# Shaping a minibinder against a bacterial HPr family phosphocarrier protein

Target, an HPr family phosphocarrier protein: MGPDHLDGRPAALCTSEREHSRGGDEFMAVRTAKISDPVGLHLRAASRIVQVAKRYDSEIQISYDGIQTNAKSILGLASLRARHLAPVEISAEGPDETDALDALVNLIERELGEEA

Starting binder: DDDDDDDYEILEEFAKDPDNAEDLDEFLEEYIDDDDDYDEISDEAYNRLYKKLKKKGVDDDKIKKIIKALIKLIKNN

Predicted starting complex, target first:
Amino acid sequence: MGPDHLDGRPAALCTSEREHSRGGDEFMAVRTAKISDPVGLHLRAASRIVQVAKRYDSEIQISYDGIQTNAKSILGLASLRARHLAPVEISAEGPDETDALDALVNLIERELGEEA
Amino acid sequence: DDDDDDDYEILEEFAKDPDNAEDLDEFLEEYIDDDDDYDEISDEAYNRLYKKLKKKGVDDDKIKKIIKALIKLIKNN
């Protein structure tokens, strides 16, 4: 009687809990974008962001330096005082959250600076 | 100038209420959509915002401070 020796490797017995969600069935998405406007996030840049954000049904927020505001608020965005190249976090939760993030990241990183 | 920080603070505190934030944004949108000179604020826009804030029970002096801060923000941006 010759047994097959498939000495399995010893089990990796510690399973670490998952503290971090990695895509799949999330209802909220987050992206980072750098302000391309050479003056920064002033009133006209904020207005353009609001105009795009209002096209989407999702709840959208932008954060900078520990301050979070509604991406559909001109005053809120201008109050962040984000400068040129400042990294801002954009989060969206809703039926079109992915499309909203794509549009806002493109606007913030590319279109605000295209005047040049 | 650093004086803009005080103007932002009064507006930020007032705008923590979403209803207040909407009222302020309506005022700002009238002047941002127009790429022209922002030196003159129409009497209609001023009175519209004033009446909205007064209906909410905001004191007249505070309303005037809020509107002045918005106008200063528009002129500086």
């Amino acid at each position: 009687m010759g047994p097959d020796h498939l000495d399995g490797r010893p089990a990796a017995l510690c399973t670490s809990e998952r503290e971090h969600s990695r895509g799949g069935d999330e209802f909220m998405a987050v992206r980072t974008a750098k302000i391309s406007d050479p003056v920064g996030l002033h009133l006209r840049a904020a207005s353009r962001i609001v105009q795009v954000a209002k096209r989407y049904d999702s709840e959208i927020q932008i954060s900078y330096d520990g301050i979070q505001t509604n991406a559909k608020s001109i005053l809120g965005l201008a109050s962040l005082r984000a400068r040129h190249l400042a990294p801002v976090e954009i989060s969206a939760e809703g039926p079109d959250e992915t499309d909203a993030l794509d549009a806002l990241v493109n606007l913030i990183e590319r279109e605000l600076g295209e005047e040049a | 100038d650093d004086d803009d920080d005080d103007d932002y603070e009064i507006l930020e505190e007032f705008a923590k209420d979403p209803d207040n934030a909407e009222d302020l944004d309506e005022f700002l949108e009238e002047y941002i959509d127009d790429d022209d000179d922002y030196d003159e604020i129409s009497d209609e826009a001023y009175n519209r915002l004033y009446k909205k804030l007064k209906k909410k029970g905001v004191d007249d002096d505070k309303i005037k401070k809020i509107i002045k801060a918005l106008i200063k923000l528009i002129k500086n941006n």

Every structure and outcome here is computed by prediction, and none is measured in the laboratory.

## Around the target's Leu75 and Leu43

Q: What does p.Glu12Leu/p.Ala21Leu/p.Asn77Gln do, changing the binder's helix 1, helix 2 and tail?

A: It ranks higher and becomes the reference, the design later steps build on. Leu21 reaches target Leu75, which alanine did not, plausibly burying more nonpolar surface. Leu12 gives up glutamate's hydrogen bond to target Ser79, and Gln77 only grazes target Leu43 and Arg44, where asparagine rested against Leu43. No single swap can take the credit.

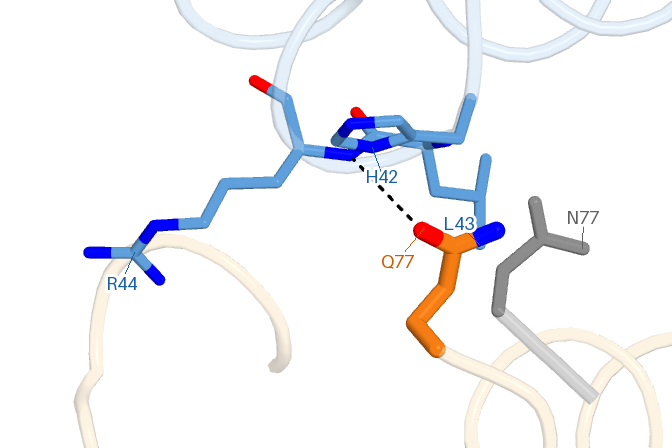
The p.Asn77Gln swap beside target His42, Leu43 and Arg44, with the old side chain gray, the new one orange and target residues blue. Throughout, dashed lines are the polar contacts of just the one model drawn; only those that persist from model to model count as bonds in the text.

Q: How does p.Tyr8Phe/p.Leu21Met/p.Ile74Tyr, spread over helices 1, 2 and 4, compare?

A: It ranks lower. Phe8 loses tyrosine's faint contact with target Ser79 and Arg81, while Met21 still meets target Leu75. Binder Tyr74 adds packing against target Leu43 and a hydrogen bond to Arg44, so extra contacts alone do not ensure a better design.

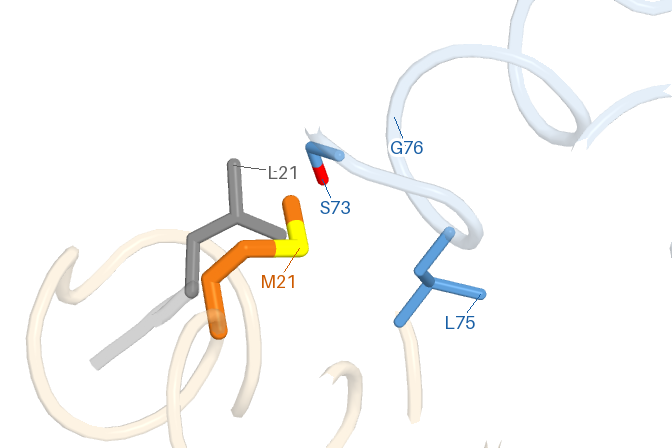
The p.Leu21Met swap near target Ser73, Leu75 and Gly76.

## Helix 2 and its neighbours

Q: What comes of p.Asp5Glu/p.Glu29Leu/p.Ile32Val, in helices 1 and 2?

A: It is expected to enhance affinity and becomes the reference. Position 29 trades a salt bridge with target Lys54 for packing against Ser47 and Val50, still touching target Ile74. Covering this largely nonpolar patch may be worth more than an exposed charge pair. The smaller Val32 keeps target Ser47 and Ile74 but lets go of Leu43, and position 5 stays clear of the target.

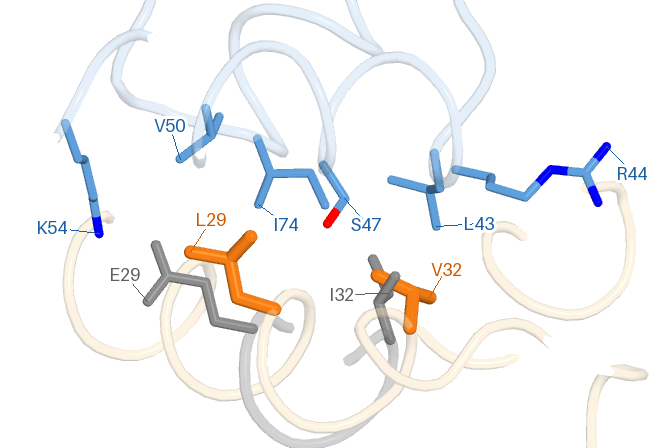
The p.Glu29Leu/p.Ile32Val swaps facing target Leu43, Ser47, Val50, Lys54 and Ile74.

Q: And p.Tyr8Ile/p.Tyr50Phe, in helices 1 and 3?

A: The pair ranks lower. Tyr8 lies against target Arg81 in the reference, whereas Ile8 hardly reaches it, perhaps because a flat ring suits arginine better. Position 50 has no lasting target contact either way.

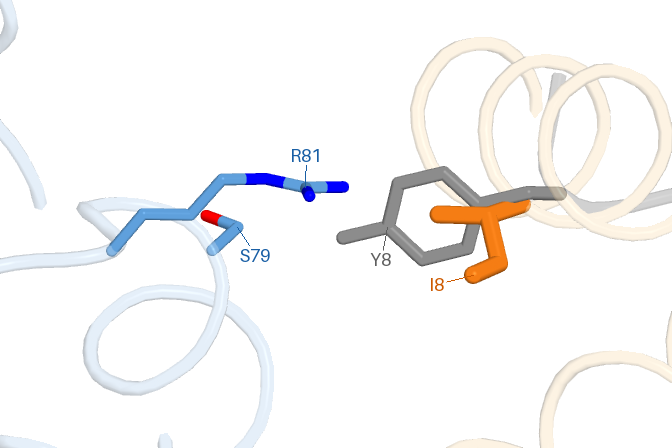
The p.Tyr8Ile swap beside target Ser79 and Arg81.

Q: What about p.Leu29Ile/p.Asp33Gln/p.Leu73Tyr, in helices 2 and 4?

A: It ranks far lower, and the binder cannot be placed reliably. In the reference, Leu29 covers target Ser47, Val50 and Ile74, Asp33 hydrogen-bonds to Ser47 and Gln51, and Leu73 brushes Leu43 and Leu75. Altered branching or added bulk may spoil the fit, but the responsible swap is unknown.

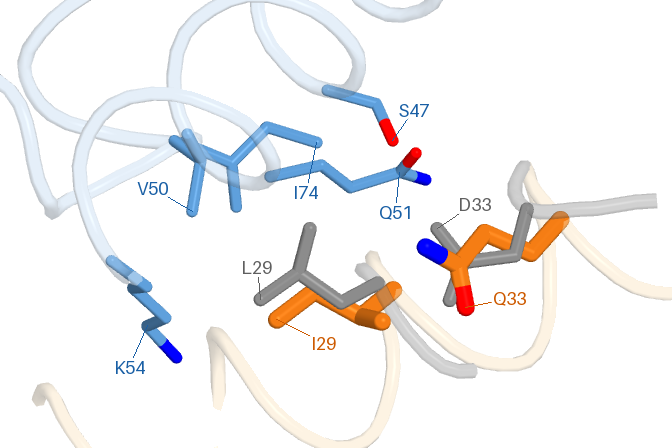
The p.Leu29Ile/p.Asp33Gln swaps, overlaid on the reference pose near target Ser47, Val50, Gln51 and Ile74.

Q: Where does p.Leu11Met/p.Val32Arg/p.Asp33Leu, in helices 1 and 2, land?

A: Lower than the reference. Met11 keeps target Leu75, but Arg32 leaves the patch valine occupied. Leu33 settles against target Leu43, Ser47 and Ile74 instead, without aspartate's hydrogen bonds, and binder Leu29 loses target Ser47 and Val50. This suggests that helix 2 sits differently.

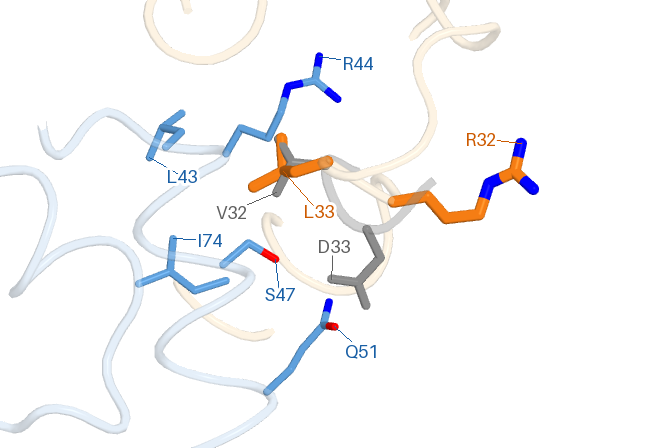
The p.Val32Arg/p.Asp33Leu swaps near target Leu43, Ser47, Gln51 and Ile74.

Q: How does p.Leu11Phe/p.Asp33Ala/p.Asp35Ser fare, reaching from helix 1 to the loop after helix 2?

A: It is expected to reduce affinity. Phe11 meets target Leu75 as leucine did, and Ser35 newly skims Arg44. Ala33 cannot make aspartate's hydrogen bonds to target Ser47 and Gln51, a plausible cost.

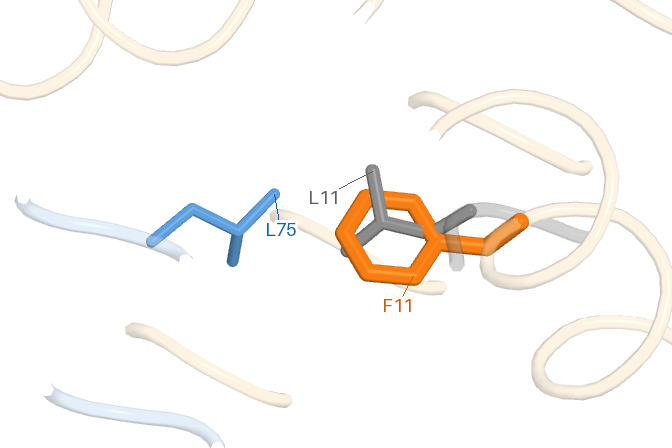
The p.Leu11Phe swap beside target Leu75.

## Helix 1 and the ends of the chain

Q: What happens with p.Asp4Thr/p.Tyr8Ile, both in helix 1?

A: The design ranks lower. Position 4 remains away from the target, while Ile8 again weakens the contact with target Arg81. Binder Leu29 also slips off target Ser47.

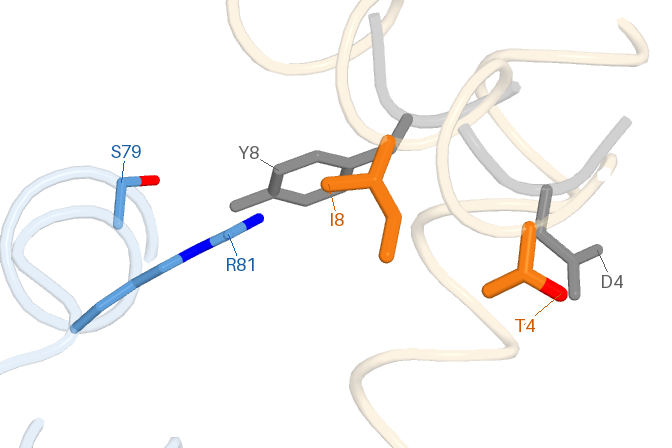
The p.Asp4Thr/p.Tyr8Ile swaps, with target Ser79 and Arg81.

Q: What do the larger rings of p.Tyr8Trp/p.Leu12Tyr/p.Tyr38Trp do, in helix 1 and the loop after helix 2?

A: They rank lower. Trp8 exchanges target Arg81 for Leu75, Ala78 and Ser79, Tyr12 loses leucine's light touch on Ser79, and Trp38 presses more closely on Arg44. Losing Arg81 may matter, but these mixed changes do not settle the cause.

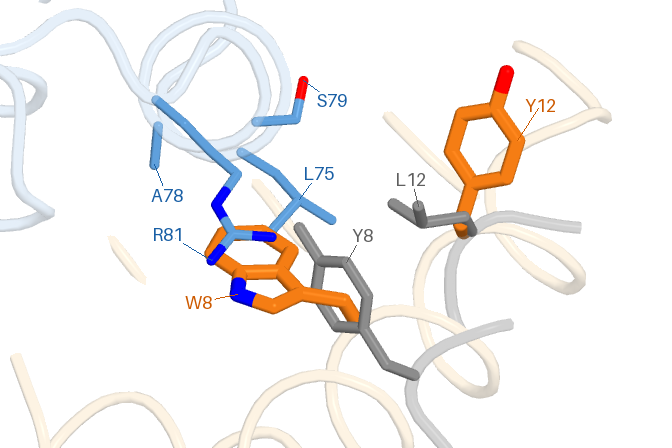
The p.Tyr8Trp/p.Leu12Tyr swaps near target Leu75, Ala78, Ser79 and Arg81.

Q: What follows from p.Ala15Ile/p.Gln77Asn, in helix 1 and the tail?

A: A large drop in rank. In the current reference, Gln77 lies against target His42 and Leu43, hydrogen-bonding to the former and to the latter's backbone. The shorter Asn77 keeps only the Leu43 packing. Ile15 meets target Leu75 more fully than alanine, yet binder Leu28 loses target Leu43, and Leu29 loses Ser47 and Val50. Either lost reach or crowding could be responsible.

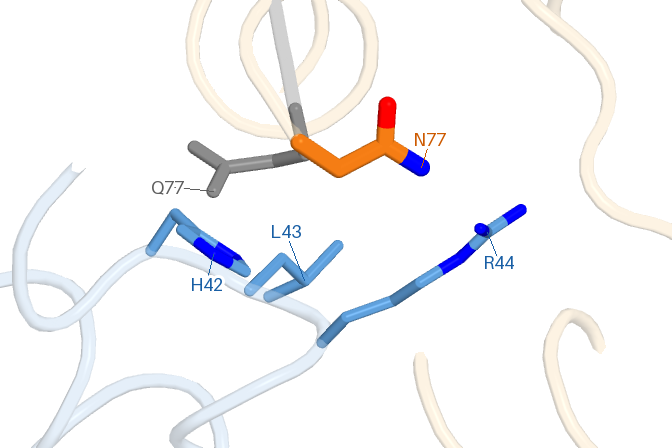
The p.Gln77Asn swap beside target His42, Leu43 and Arg44.

Q: Does p.Asp1Ser/p.Asp2Lys, at the amino terminus, change anything?

A: It ranks higher and is carried forward as the reference. Neither position engages the target before or after, and binder Gln77 even stops packing against target His42, so contacts do not explain the gain. Less repulsion within the acidic start of the chain is one possibility.

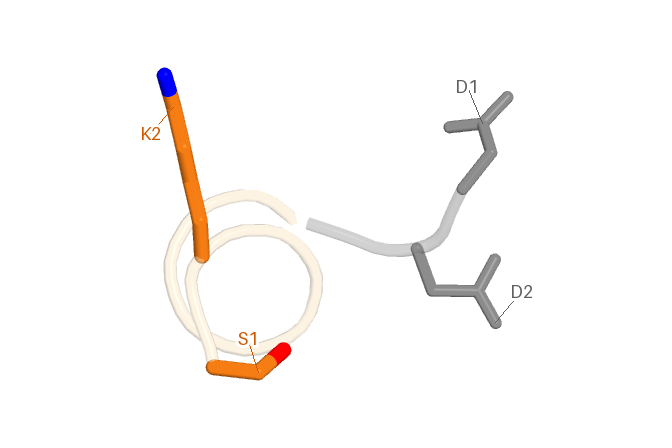
The p.Asp1Ser/p.Asp2Lys swaps, with the old binder overlaid on the new pose and no target residue close enough to draw.

Q: What of p.Tyr8Ile/p.Asp34Phe/p.Asp60Glu, in helix 1, the loop after helix 2, and helix 4?

A: These swaps are expected to reduce affinity. Ile8 loses target Arg81 altogether, Phe34 gains only a glancing contact with Arg44, and position 60 stays off the interface. Every replacement of Tyr8 has accompanied a lower rank, though never as a lone swap.

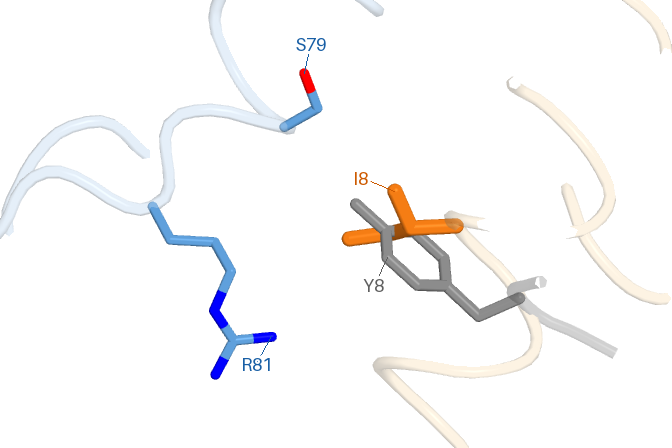
The p.Tyr8Ile swap near target Ser79 and Arg81.

## Facing the target's Ser73, Ile74 and Leu75

Q: How do the conservative swaps p.Asp25Glu/p.Leu73Met, in helices 2 and 4, perform?

A: They rank lower. Asp25 hydrogen-bonds to target Ser73 and the backbone of Ile74 and Leu75, and Glu25 keeps those bonds. Both new residues add contact with target Leu75, and Met73 retains Leu43. However, binder Leu28 loses target Ile74 and Leu29 loses Val50, so the longer side chains may nudge helix 2 away.

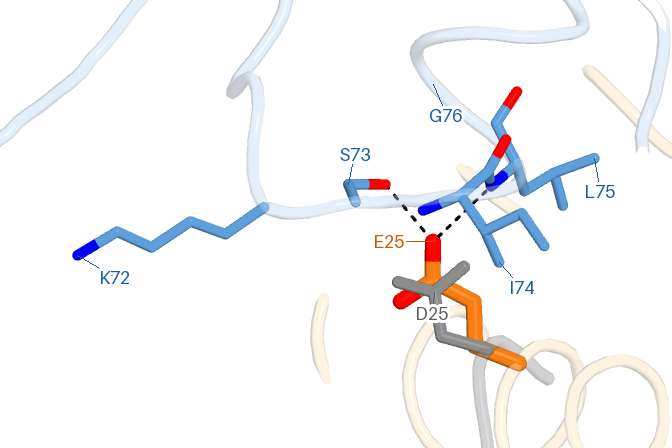
The p.Asp25Glu swap beside target Ser73, Ile74 and Leu75.

Q: What does p.Asp25Ala/p.Leu29Ser/p.Asp33Gly do along helix 2?

A: It ranks far lower, with no dependable binding arrangement predicted. The swaps remove Asp25's hydrogen-bonding group, Leu29's cover over target Val50 and Ile74, and Asp33's partnership with Gln51. Glycine may also loosen the helix.

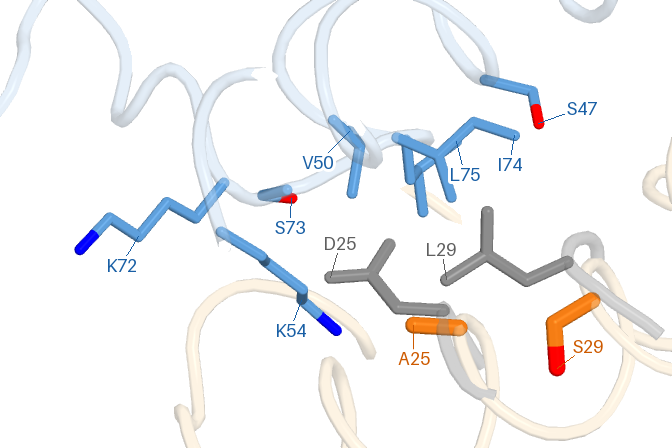
The p.Asp25Ala/p.Leu29Ser swaps, overlaid on the reference pose near target Val50, Ser73, Ile74 and Leu75.

Q: And p.Leu11Thr/p.Asp25Glu/p.Leu73Gln, across helices 1, 2 and 4?

A: Its rank falls sharply, and the binder's placement is uncertain. Polar residues replace the leucines that met target Leu75 and Leu43. Since Glu25 kept its hydrogen bonds in an earlier step, the lost nonpolar packing is the likelier cause of so large a fall.

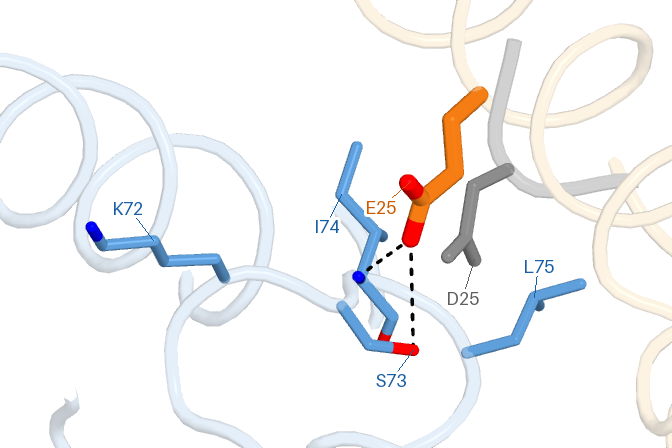
The p.Asp25Glu swap near target Lys72, Ser73, Ile74 and Leu75.

Q: What results from p.Leu21Met/p.Leu28Glu/p.Ile74Arg, in helices 2 and 4?

A: A far lower rank, again without a trustworthy pose. Met21 has previously preserved the contact with target Leu75, and binder Ile74 only brushes Leu43. Leu28, though, nestles among target Leu43, Ile74 and Leu75, where burying a charge would probably be costly.

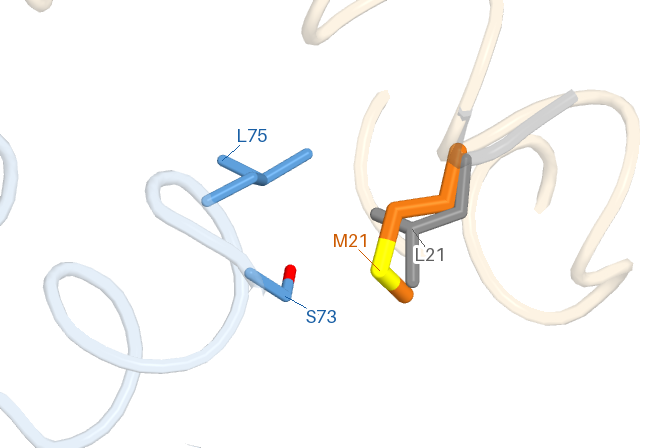
The p.Leu21Met swap, overlaid on the reference pose near target Ser73 and Leu75.

## What the target asks of a binder

The best design carries p.Asp1Ser/p.Asp2Lys/p.Asp5Glu/p.Glu12Leu/p.Ala21Leu/p.Glu29Leu/p.Ile32Val/p.Asn77Gln. It ranks far higher than the start, with a confidently predicted interface.

Final binder: SKDDEDDYEILLEFAKDPDNLEDLDEFLLEYVDDDDDYDEISDEAYNRLYKKLKKKGVDDDKIKKIIKALIKLIKNQ

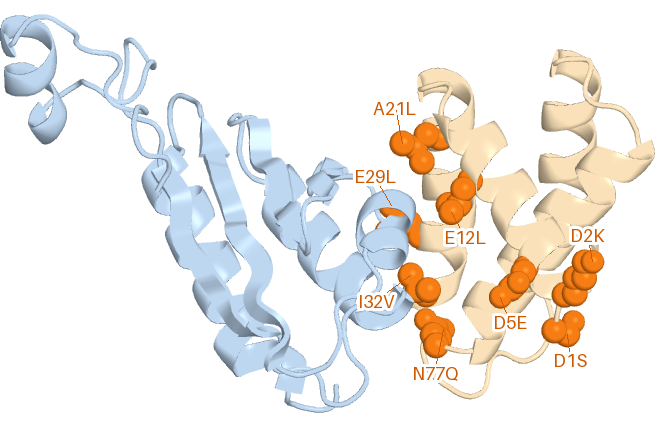
The whole final complex, with the target pale blue, the binder pale orange and side chains that differ from the start as orange spheres.

The predictions favor a nonpolar face of moderately sized side chains, centred on helix 2. Binder Leu11, Leu21, Leu24 and Leu28 surround target Leu75, while Leu28, Leu29, Val32 and Leu73 together cover target Leu43, Ser47, Val50 and Ile74.

They also favor short polar anchors: Asp25 for target Ser73 and the adjoining backbone, and Asp33 for Gln51. At the edge, binder Tyr8 rests on target Arg81 and Leu12 on Ser79. Glutamine at 77 and a less acidic amino terminus accompany higher ranks.

They disfavor charged or polar residues in the nonpolar face, replacing Tyr8 or either aspartate anchor, and added bulk that costs helix 2 its packing. Because every step combines swaps, each preference for an individual residue remains an inference.